# Mutating a nanobody against a DUF1364 domain-containing protein

Target, a DUF1364 domain-containing protein (possibly one domain of it): MKHKSKKITQSAKGEECQIRIPGVCNFNEETTVFCHLNGAGMALKNNDNEGAYGCSNCHAAMDGQLKTTFSHDELKLMHLEAVMRTQRILLEKELIVLK

Starting nanobody: QWQLVESGGGLVQAGGSLRLSCTASGFTDEKQRYGWYRQTAGNEREWVAFIYEDDETRYADSVKGRFTISRDNAKNTVYLQMNSLKPEDTAVYYCATYVRIGDAAEMYWGQGTPVTVSS

Predicted structure:
Amino acid sequence: MKHKSKKITQSAKGEECQIRIPGVCNFNEETTVFCHLNGAGMALKNNDNEGAYGCSNCHAAMDGQLKTTFSHDELKLMHLEAVMRTQRILLEKELIVLK
Amino acid sequence: QWQLVESGGGLVQAGGSLRLSCTASGFTDEKQRYGWYRQTAGNEREWVAFIYEDDETRYADSVKGRFTISRDNAKNTVYLQMNSLKPEDTAVYYCATYVRIGDAAEMYWGQGTPVTVSS
Repeated sequence: MKHKSKKITQSAKGEECQIRIPGVCNFNEETTVFCHLNGAGMALKNNDNEGAYGCSNCHAAMDGQLKTTFSHDELKLMHLEAVMRTQRILLEKELIVLK
Repeated sequence: QWQLVESGGGLVQAGGSLRLSCTASGFTDEKQRYGWYRQTAGNEREWVAFIYEDDETRYADSVKGRFTISRDNAKNTVYLQMNSLKPEDTAVYYCATYVRIGDAAEMYWGQGTPVTVSS
């Protein structure tokens, strides 16, 4: 359901990481993926655009697979900010529209 | 060839201010991301502040509202303005930058500048 648009998910390839965790981000566009905010069984539907472009290192840090000096709340804030920056890019690419 | 030189550290009373500088040399034509970190004896380096190539900034919760990172690209210099200093801010402060080499990013560190905040 929340991953129905492959265009949105695939649009991350080659893009700048928007998560940009200090000391973690590798700023390598070759590794960028679409990092959704909510991956666990949610009661509410997530829109396909509720995610951020994230490089391999920032993605790993958000998943708890890469150790950082940041708290869970700090990482969540960086992720949310990145979602907002990614929305602007998706609008520019016309992958989402405002009505 | 690449070098980061910190300056401005010293002894200051609690409530006081210091401004640290970090001058970068030997880096190529790209805009840099800079960070300030600090380290007390026996502990890992702790992130303090970060400035991105587009001048967006971020701060550790422990320093928000008291510290300000900025830069002067004409001088290749990054600053950390530290206000309302507390004894727990006592540390060696390091400047760092990321350099992208191929597919990897590497952090380069300065030698550090000690800051002591007395009560």

The site centred on a target loop carrying Arg20, Pro22, Phe27 and Asn28, bordered by Glu16, Glu29, Glu30 and the helical residues Glu81 and Arg85. All structures were predicted, and all outcomes came from scoring those models, not from measurements. Residues are numbered sequentially along each chain, not by an antibody scheme. Every mutation was in the binder, and each design was built from and compared with the best design so far.

## Design 1: E53K and A105H

Binder Glu53 in CDR2 had no steady partner, while Ala105 in CDR3 lay against target Asn26 and Phe27. The design was superior by the score, and both mutations were kept. His105 hydrogen-bonded to target Asn28, and Lys53 grazed target Glu16. Either the added bonds or the better charge match may have helped.

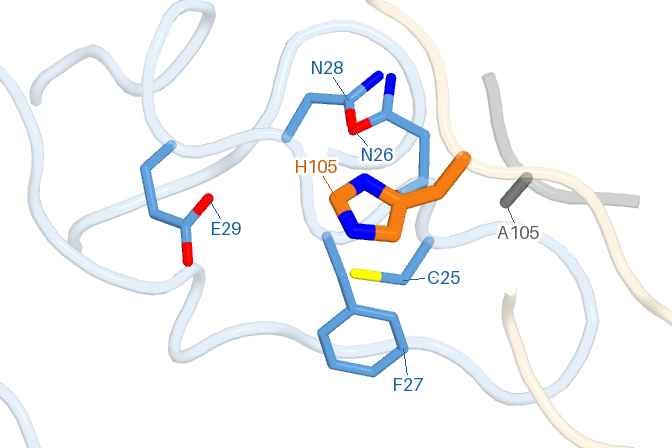
A105H beside target Asn26, Phe27 and Asn28, with the old side chain gray, the new one orange and target residues blue. Each close-up shows one of several predicted models, with close polar atoms joined by dashes; the text follows the consensus of the predictions, so the two can differ.

## Design 2: K53V, R58I, D103M and H105F

Besides Lys53 and His105, this design replaced CDR2's Arg58, salt-bridged to target Glu81, and CDR3's Asp103, which brushed target Asn28 and Glu30. It was far inferior by the score. No reliable pose emerged, perhaps because hydrophobic side chains suited these polar partners poorly.

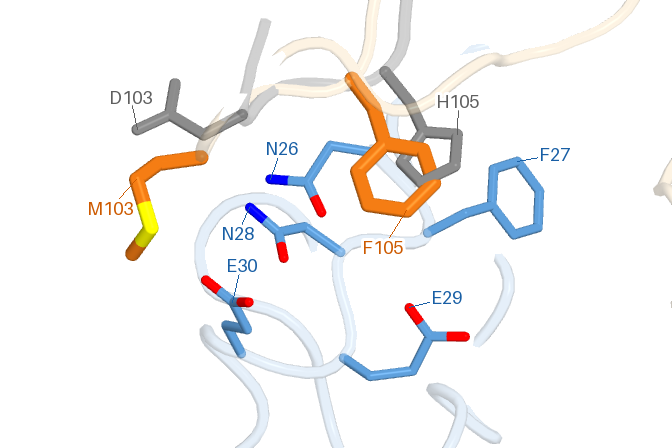
H105F and D103M with target Asn26 through Glu30.

## Design 3: Y34M and R100K

Tyr34 in CDR1 made no steady contact, whereas Arg100 in CDR3 paired with target Glu29 and Glu30. By the score, the result was inferior. Lys100 held neither salt bridge, a plausible cost, though Met34 could have contributed indirectly.

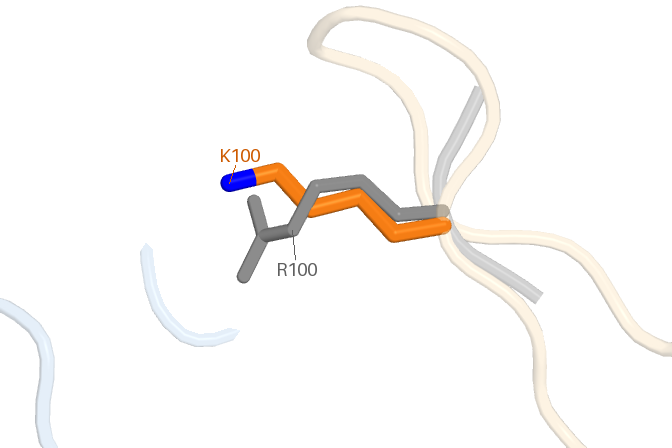
R100K, with the old binder laid onto the new pose and no target residue close enough to draw.

## Design 4: Y52W and A104H

CDR2's Tyr52 rested on target Arg20 and Phe27 and hydrogen-bonded to the Arg20 backbone; CDR3's Ala104 grazed target Asn28. This pair proved far inferior by the score. Trp52 kept the packing but lost the hydrogen bond, suggesting that the tyrosine hydroxyl mattered.

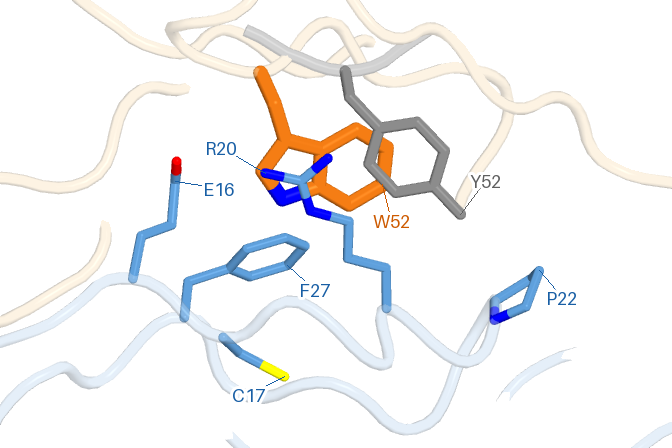
Y52W among target Glu16, Arg20, Pro22 and Phe27.

## Design 5: R33P, T57L, R100K and M107E

CDR1's Arg33 touched target Phe27 and paired with Glu16, and binder Arg100 bridged target Glu29 and Glu30. Thr57 (CDR2) and Met107 (CDR3) had no steady partners. The combination was superior by the score and was carried forward.

Pro33 still met target Phe27, Lys53 took over the bridge to target Glu16, and binder Tyr37 and Phe50 settled against target Gly23 and Pro22, respectively. A closer fit around the loop may explain the gain. Lys100 kept both bridges this time, so lysine could serve there.

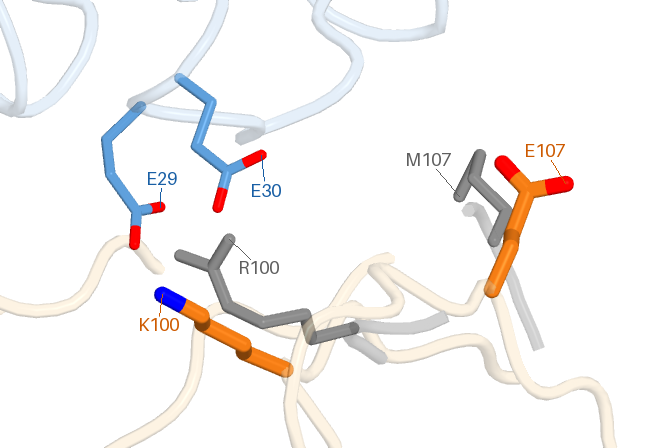
R100K and M107E with target Glu29 and Glu30, the old binder overlaid on the new pose.

## Design 6: E56D and H105G

CDR2's Glu56 bridged target Arg20 and Arg85, while His105 hydrogen-bonded to target Asn28 and Glu29. The score rated this design far inferior. Asp56 retained both bridges but stopped packing against Arg20, and Gly105 only brushed Asn28. Shortening either side chain could have been costly.

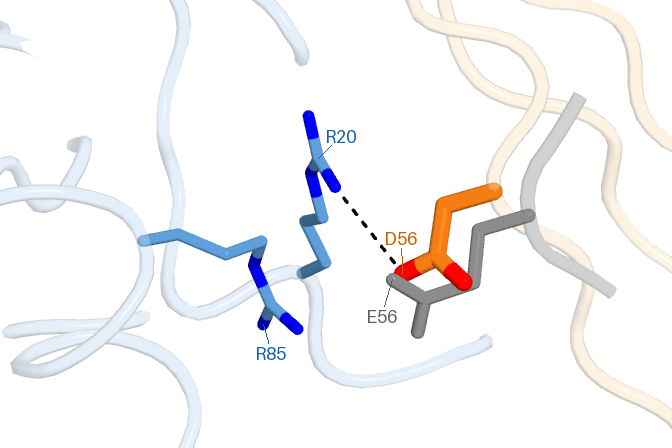
E56D with target Arg20 and Arg85.

## Design 7: Y52F, D54Q, E56Y and H105R

CDR2's Tyr52, Asp54 and Glu56 all made polar contacts with target Arg20, and His105 lay along target Asn28 to Glu30. The outcome was far inferior by the score. The pose moved, with Arg105 reaching the backbone of target Gly23 and Val24. Losing the hydrogen bond and salt bridges to Arg20 probably outweighed that gain.

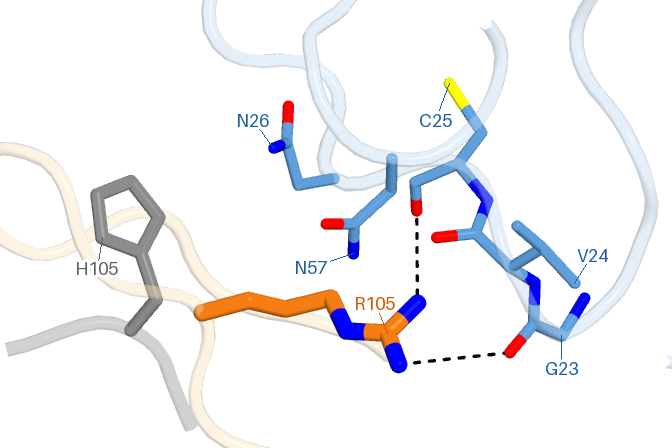
H105R near target Gly23, Val24 and Asn26, the old binder overlaid on the new pose.

## Design 8: P33Q and Y52E

Binder Pro33 and Tyr52 both leaned on target Phe27, with Tyr52 also holding Arg20. Replacing them gave a design far inferior by the score. It could not be placed confidently, possibly because flexible polar side chains covered Phe27 less well than rings.

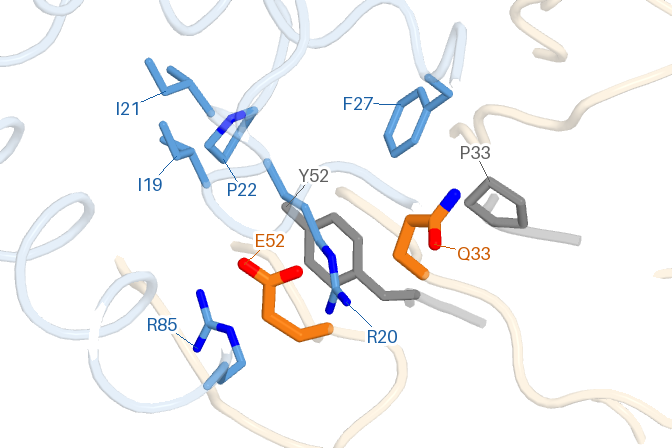
Y52E and P33Q with target Arg20, Pro22 and Phe27.

## Design 9: P33T, F50Y, D54K and D103G

Pro33 and CDR2's Phe50 touched target Phe27, Asp54 paired with target Arg20, and Asp103 grazed target Glu30. By the score, this set was far inferior. No dependable pose was found; repulsion between Lys54 and Arg20 is one possible cause.

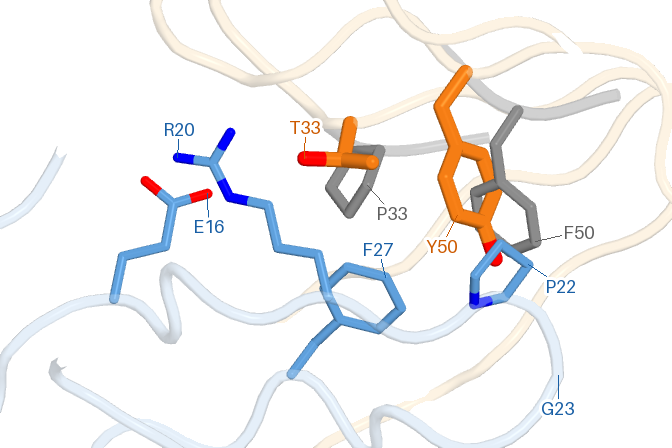
F50Y and P33T with target Arg20, Pro22 and Phe27.

## Design 10: D29V and V99G

Neither Asp29 in CDR1 nor Val99 in CDR3 steadily touched the target. The design was superior by the score and became the best design so far. The new residues made no steady contact either, and binder Lys100 and His105 lost their bonds to target Glu29. The contacts do not explain the improvement.

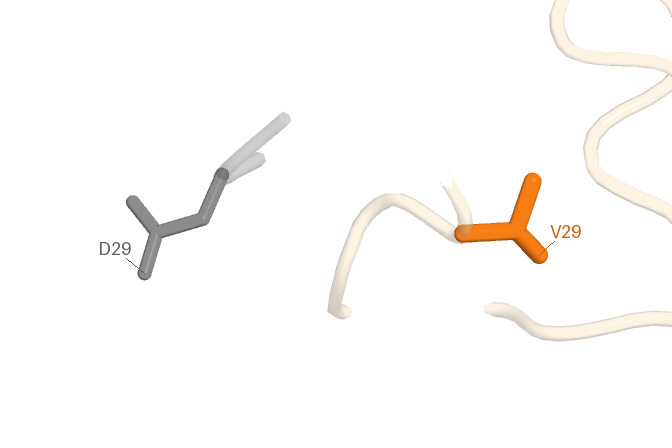
D29V, with the old binder laid onto the new pose and no target residue near enough to show.

## Design 11: Y52W and D103K

Binder Tyr52 bonded to the target's Arg20 backbone, and Asp103 brushed target Glu30. The pair was inferior by the score. Lys103 stayed peripheral, while Trp52 again lacked the hydrogen bond, the likelier cause.

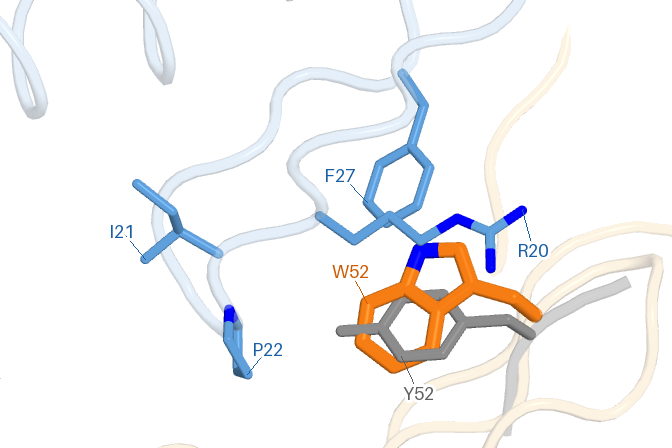
Y52W beside target Arg20, Pro22 and Phe27.

## Design 12: Q32H and R58K

CDR1's Gln32 had no steady partner; Arg58 lay on target Pro22 and paired with Glu81. The score was essentially unchanged, and neither mutation was kept. Lys58 preserved both contacts, suggesting that either long, positive side chain fitted.

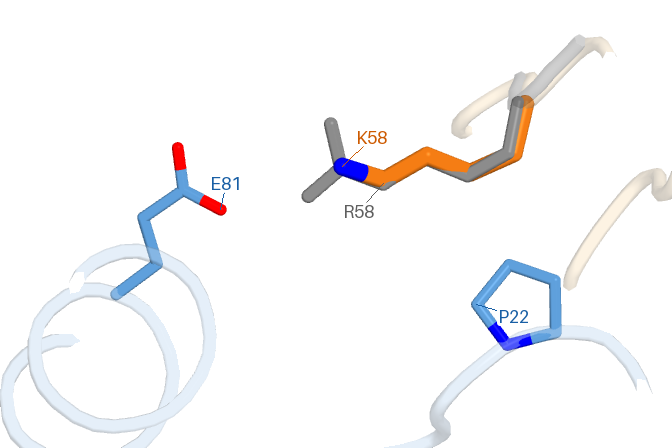
R58K with target Pro22 and Glu81.

## Design 13: D55G and R58K

CDR2's Asp55, without a steady contact, changed alongside Arg58, the partner of target Pro22 and Glu81. This design was about level by the score and was not adopted. Lys58 again stood in for arginine, and losing the bridge from Lys53 to target Glu16 carried no evident cost.

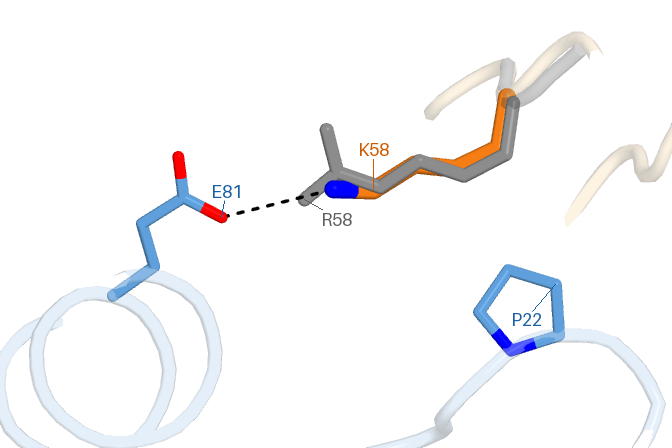
R58K beside target Pro22 and Glu81.

## Design 14: E56D, A104V, H105G and E107M

Binder Glu56 bridged target Arg20 and Arg85, and His105 touched target Asn28; Ala104 and Glu107 lacked steady partners. The result was far inferior by the score. Asp56 reached only Arg20 and Gly105 lost contact, losses that Met107's new packing on target Phe27 apparently did not offset.

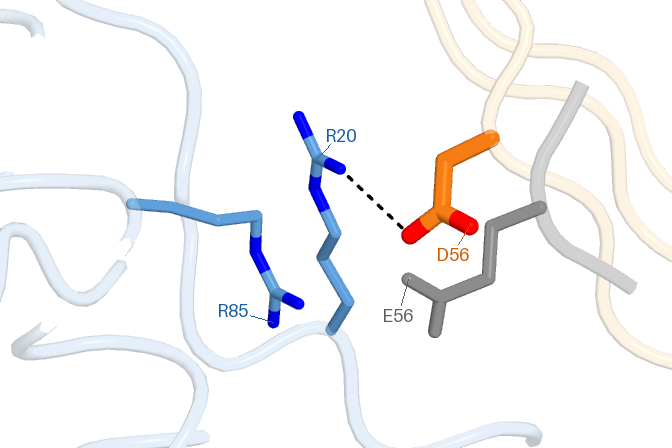
E56D alongside target Arg20 and Arg85.

## Design 15: D54Q, E56W, R58V and H105F

Binder Asp54, Glu56 and Arg58 supplied the salt bridges to target Arg20, Arg85 and Glu81, while His105 met target Asn28. The score judged the design far inferior. Trp56 and Phe105 still lay against the target, but those bridges vanished, suggesting that bulk could not replace charge pairing.

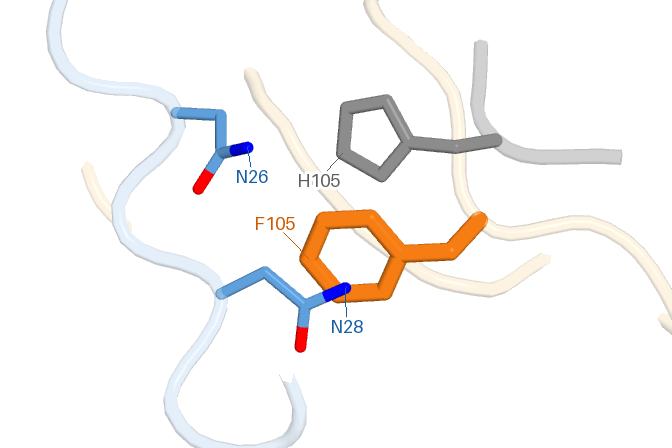
H105F near target Asn26 and Asn28, the old binder overlaid on the new pose.

## Design 16: F50T, Y52F, Y98V and K100R

Binder Phe50, Tyr52 and CDR3's Tyr98 surrounded target Phe27, and Lys100 paired with target Glu30. This combination was far inferior by the score. Its pose was uncertain, plausibly because two aromatic rings and the Tyr52 hydroxyl disappeared together.

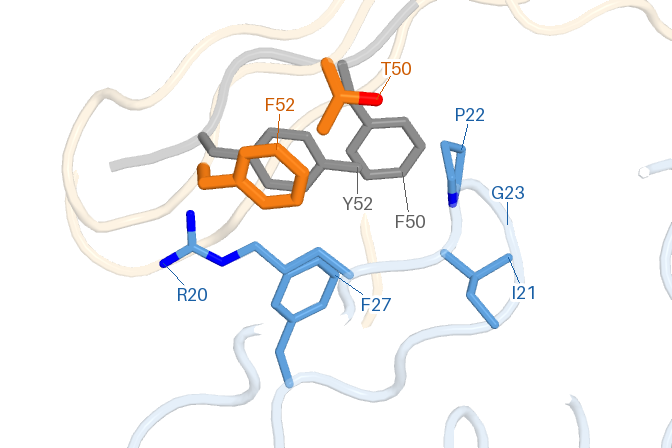
Y52F and F50T with target Arg20, Pro22 and Phe27.

## Design 17: D54E and Y98D

Binder Asp54 paired with target Arg20, and Tyr98 covered target Phe27. By the score, the design was far inferior. Glu54 kept its bridge, but Asp98 met target Asn26 instead of Phe27, and bridges to target Arg85 and Glu30 were lost. The missing ring is a likely cause, though it was not tested alone.

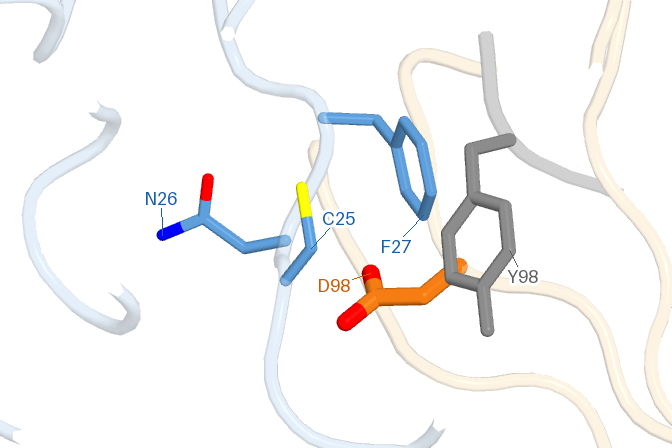
Y98D with target Cys25, Asn26 and Phe27.

## Design 18: P33V, D54T, R58P and K100S

Binder Pro33 touched target Phe27, while Asp54, Arg58 and Lys100 paired with target Arg20, Glu81 and Glu30, respectively. The design came out far inferior by the score. Val33 and Pro58 maintained the packing, so the loss of those salt bridges was probably responsible.

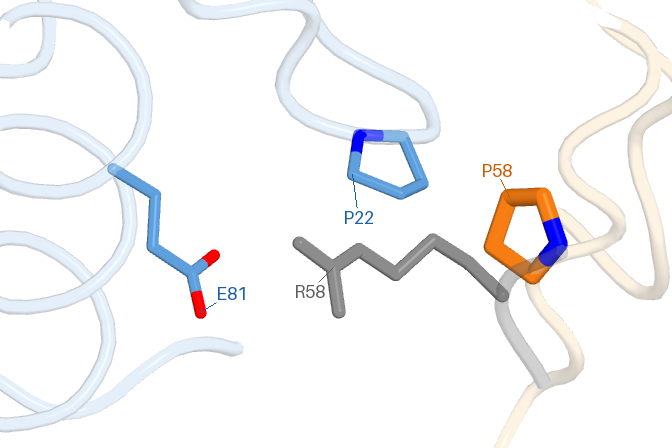
R58P with target Pro22 and Glu81.

## The final design

Design 10 was the overall best, far superior to the start by the score, with a moderately confident predicted interface. It carried D29V, R33P, E53K, T57L, V99G, R100K, A105H and M107E.

Final sequence: QWQLVESGGGLVQAGGSLRLSCTASGFTVEKQPYGWYRQTAGNEREWVAFIYKDDELRYADSVKGRFTISRDNAKNTVYLQMNSLKPEDTAVYYCATYGKIGDAHEEYWGQGTPVTVSS

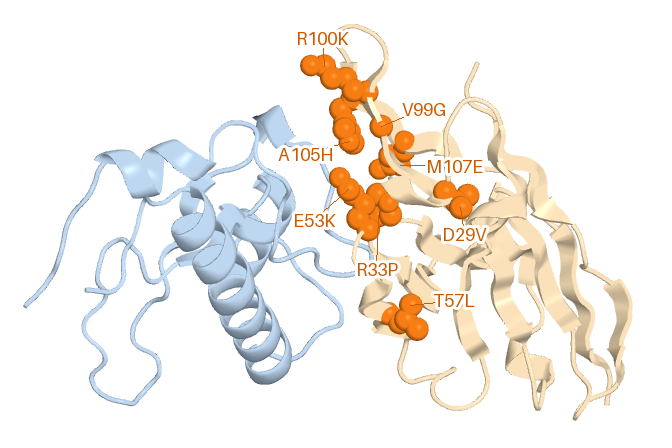
The final complex, with the target pale blue, the binder pale orange and side chains differing from the start as orange spheres.

## What this target wants from a binder

The predictions favor rings around target Pro22, Gly23 and Phe27, supplied by binder Pro33, Tyr37, Trp47, Phe50, Tyr52 and Tyr98. Tyrosine suits position 52 because it can also bond to the target's Arg20 backbone, and histidine at 105 suits target Asn28.

Around that core, they favor matched charges: Asp54 and Glu56 facing target Arg20, with Glu56 also reaching Arg85; arginine or lysine at 58 for target Glu81; and a positive side chain at 100 for target Glu30.

The models argue against removing the aromatic rings, neutralizing or reversing the charges at 54, 56 and 58, or combining E56D with H105G. Because every design changed several residues, these preferences remain inferences about predicted binding.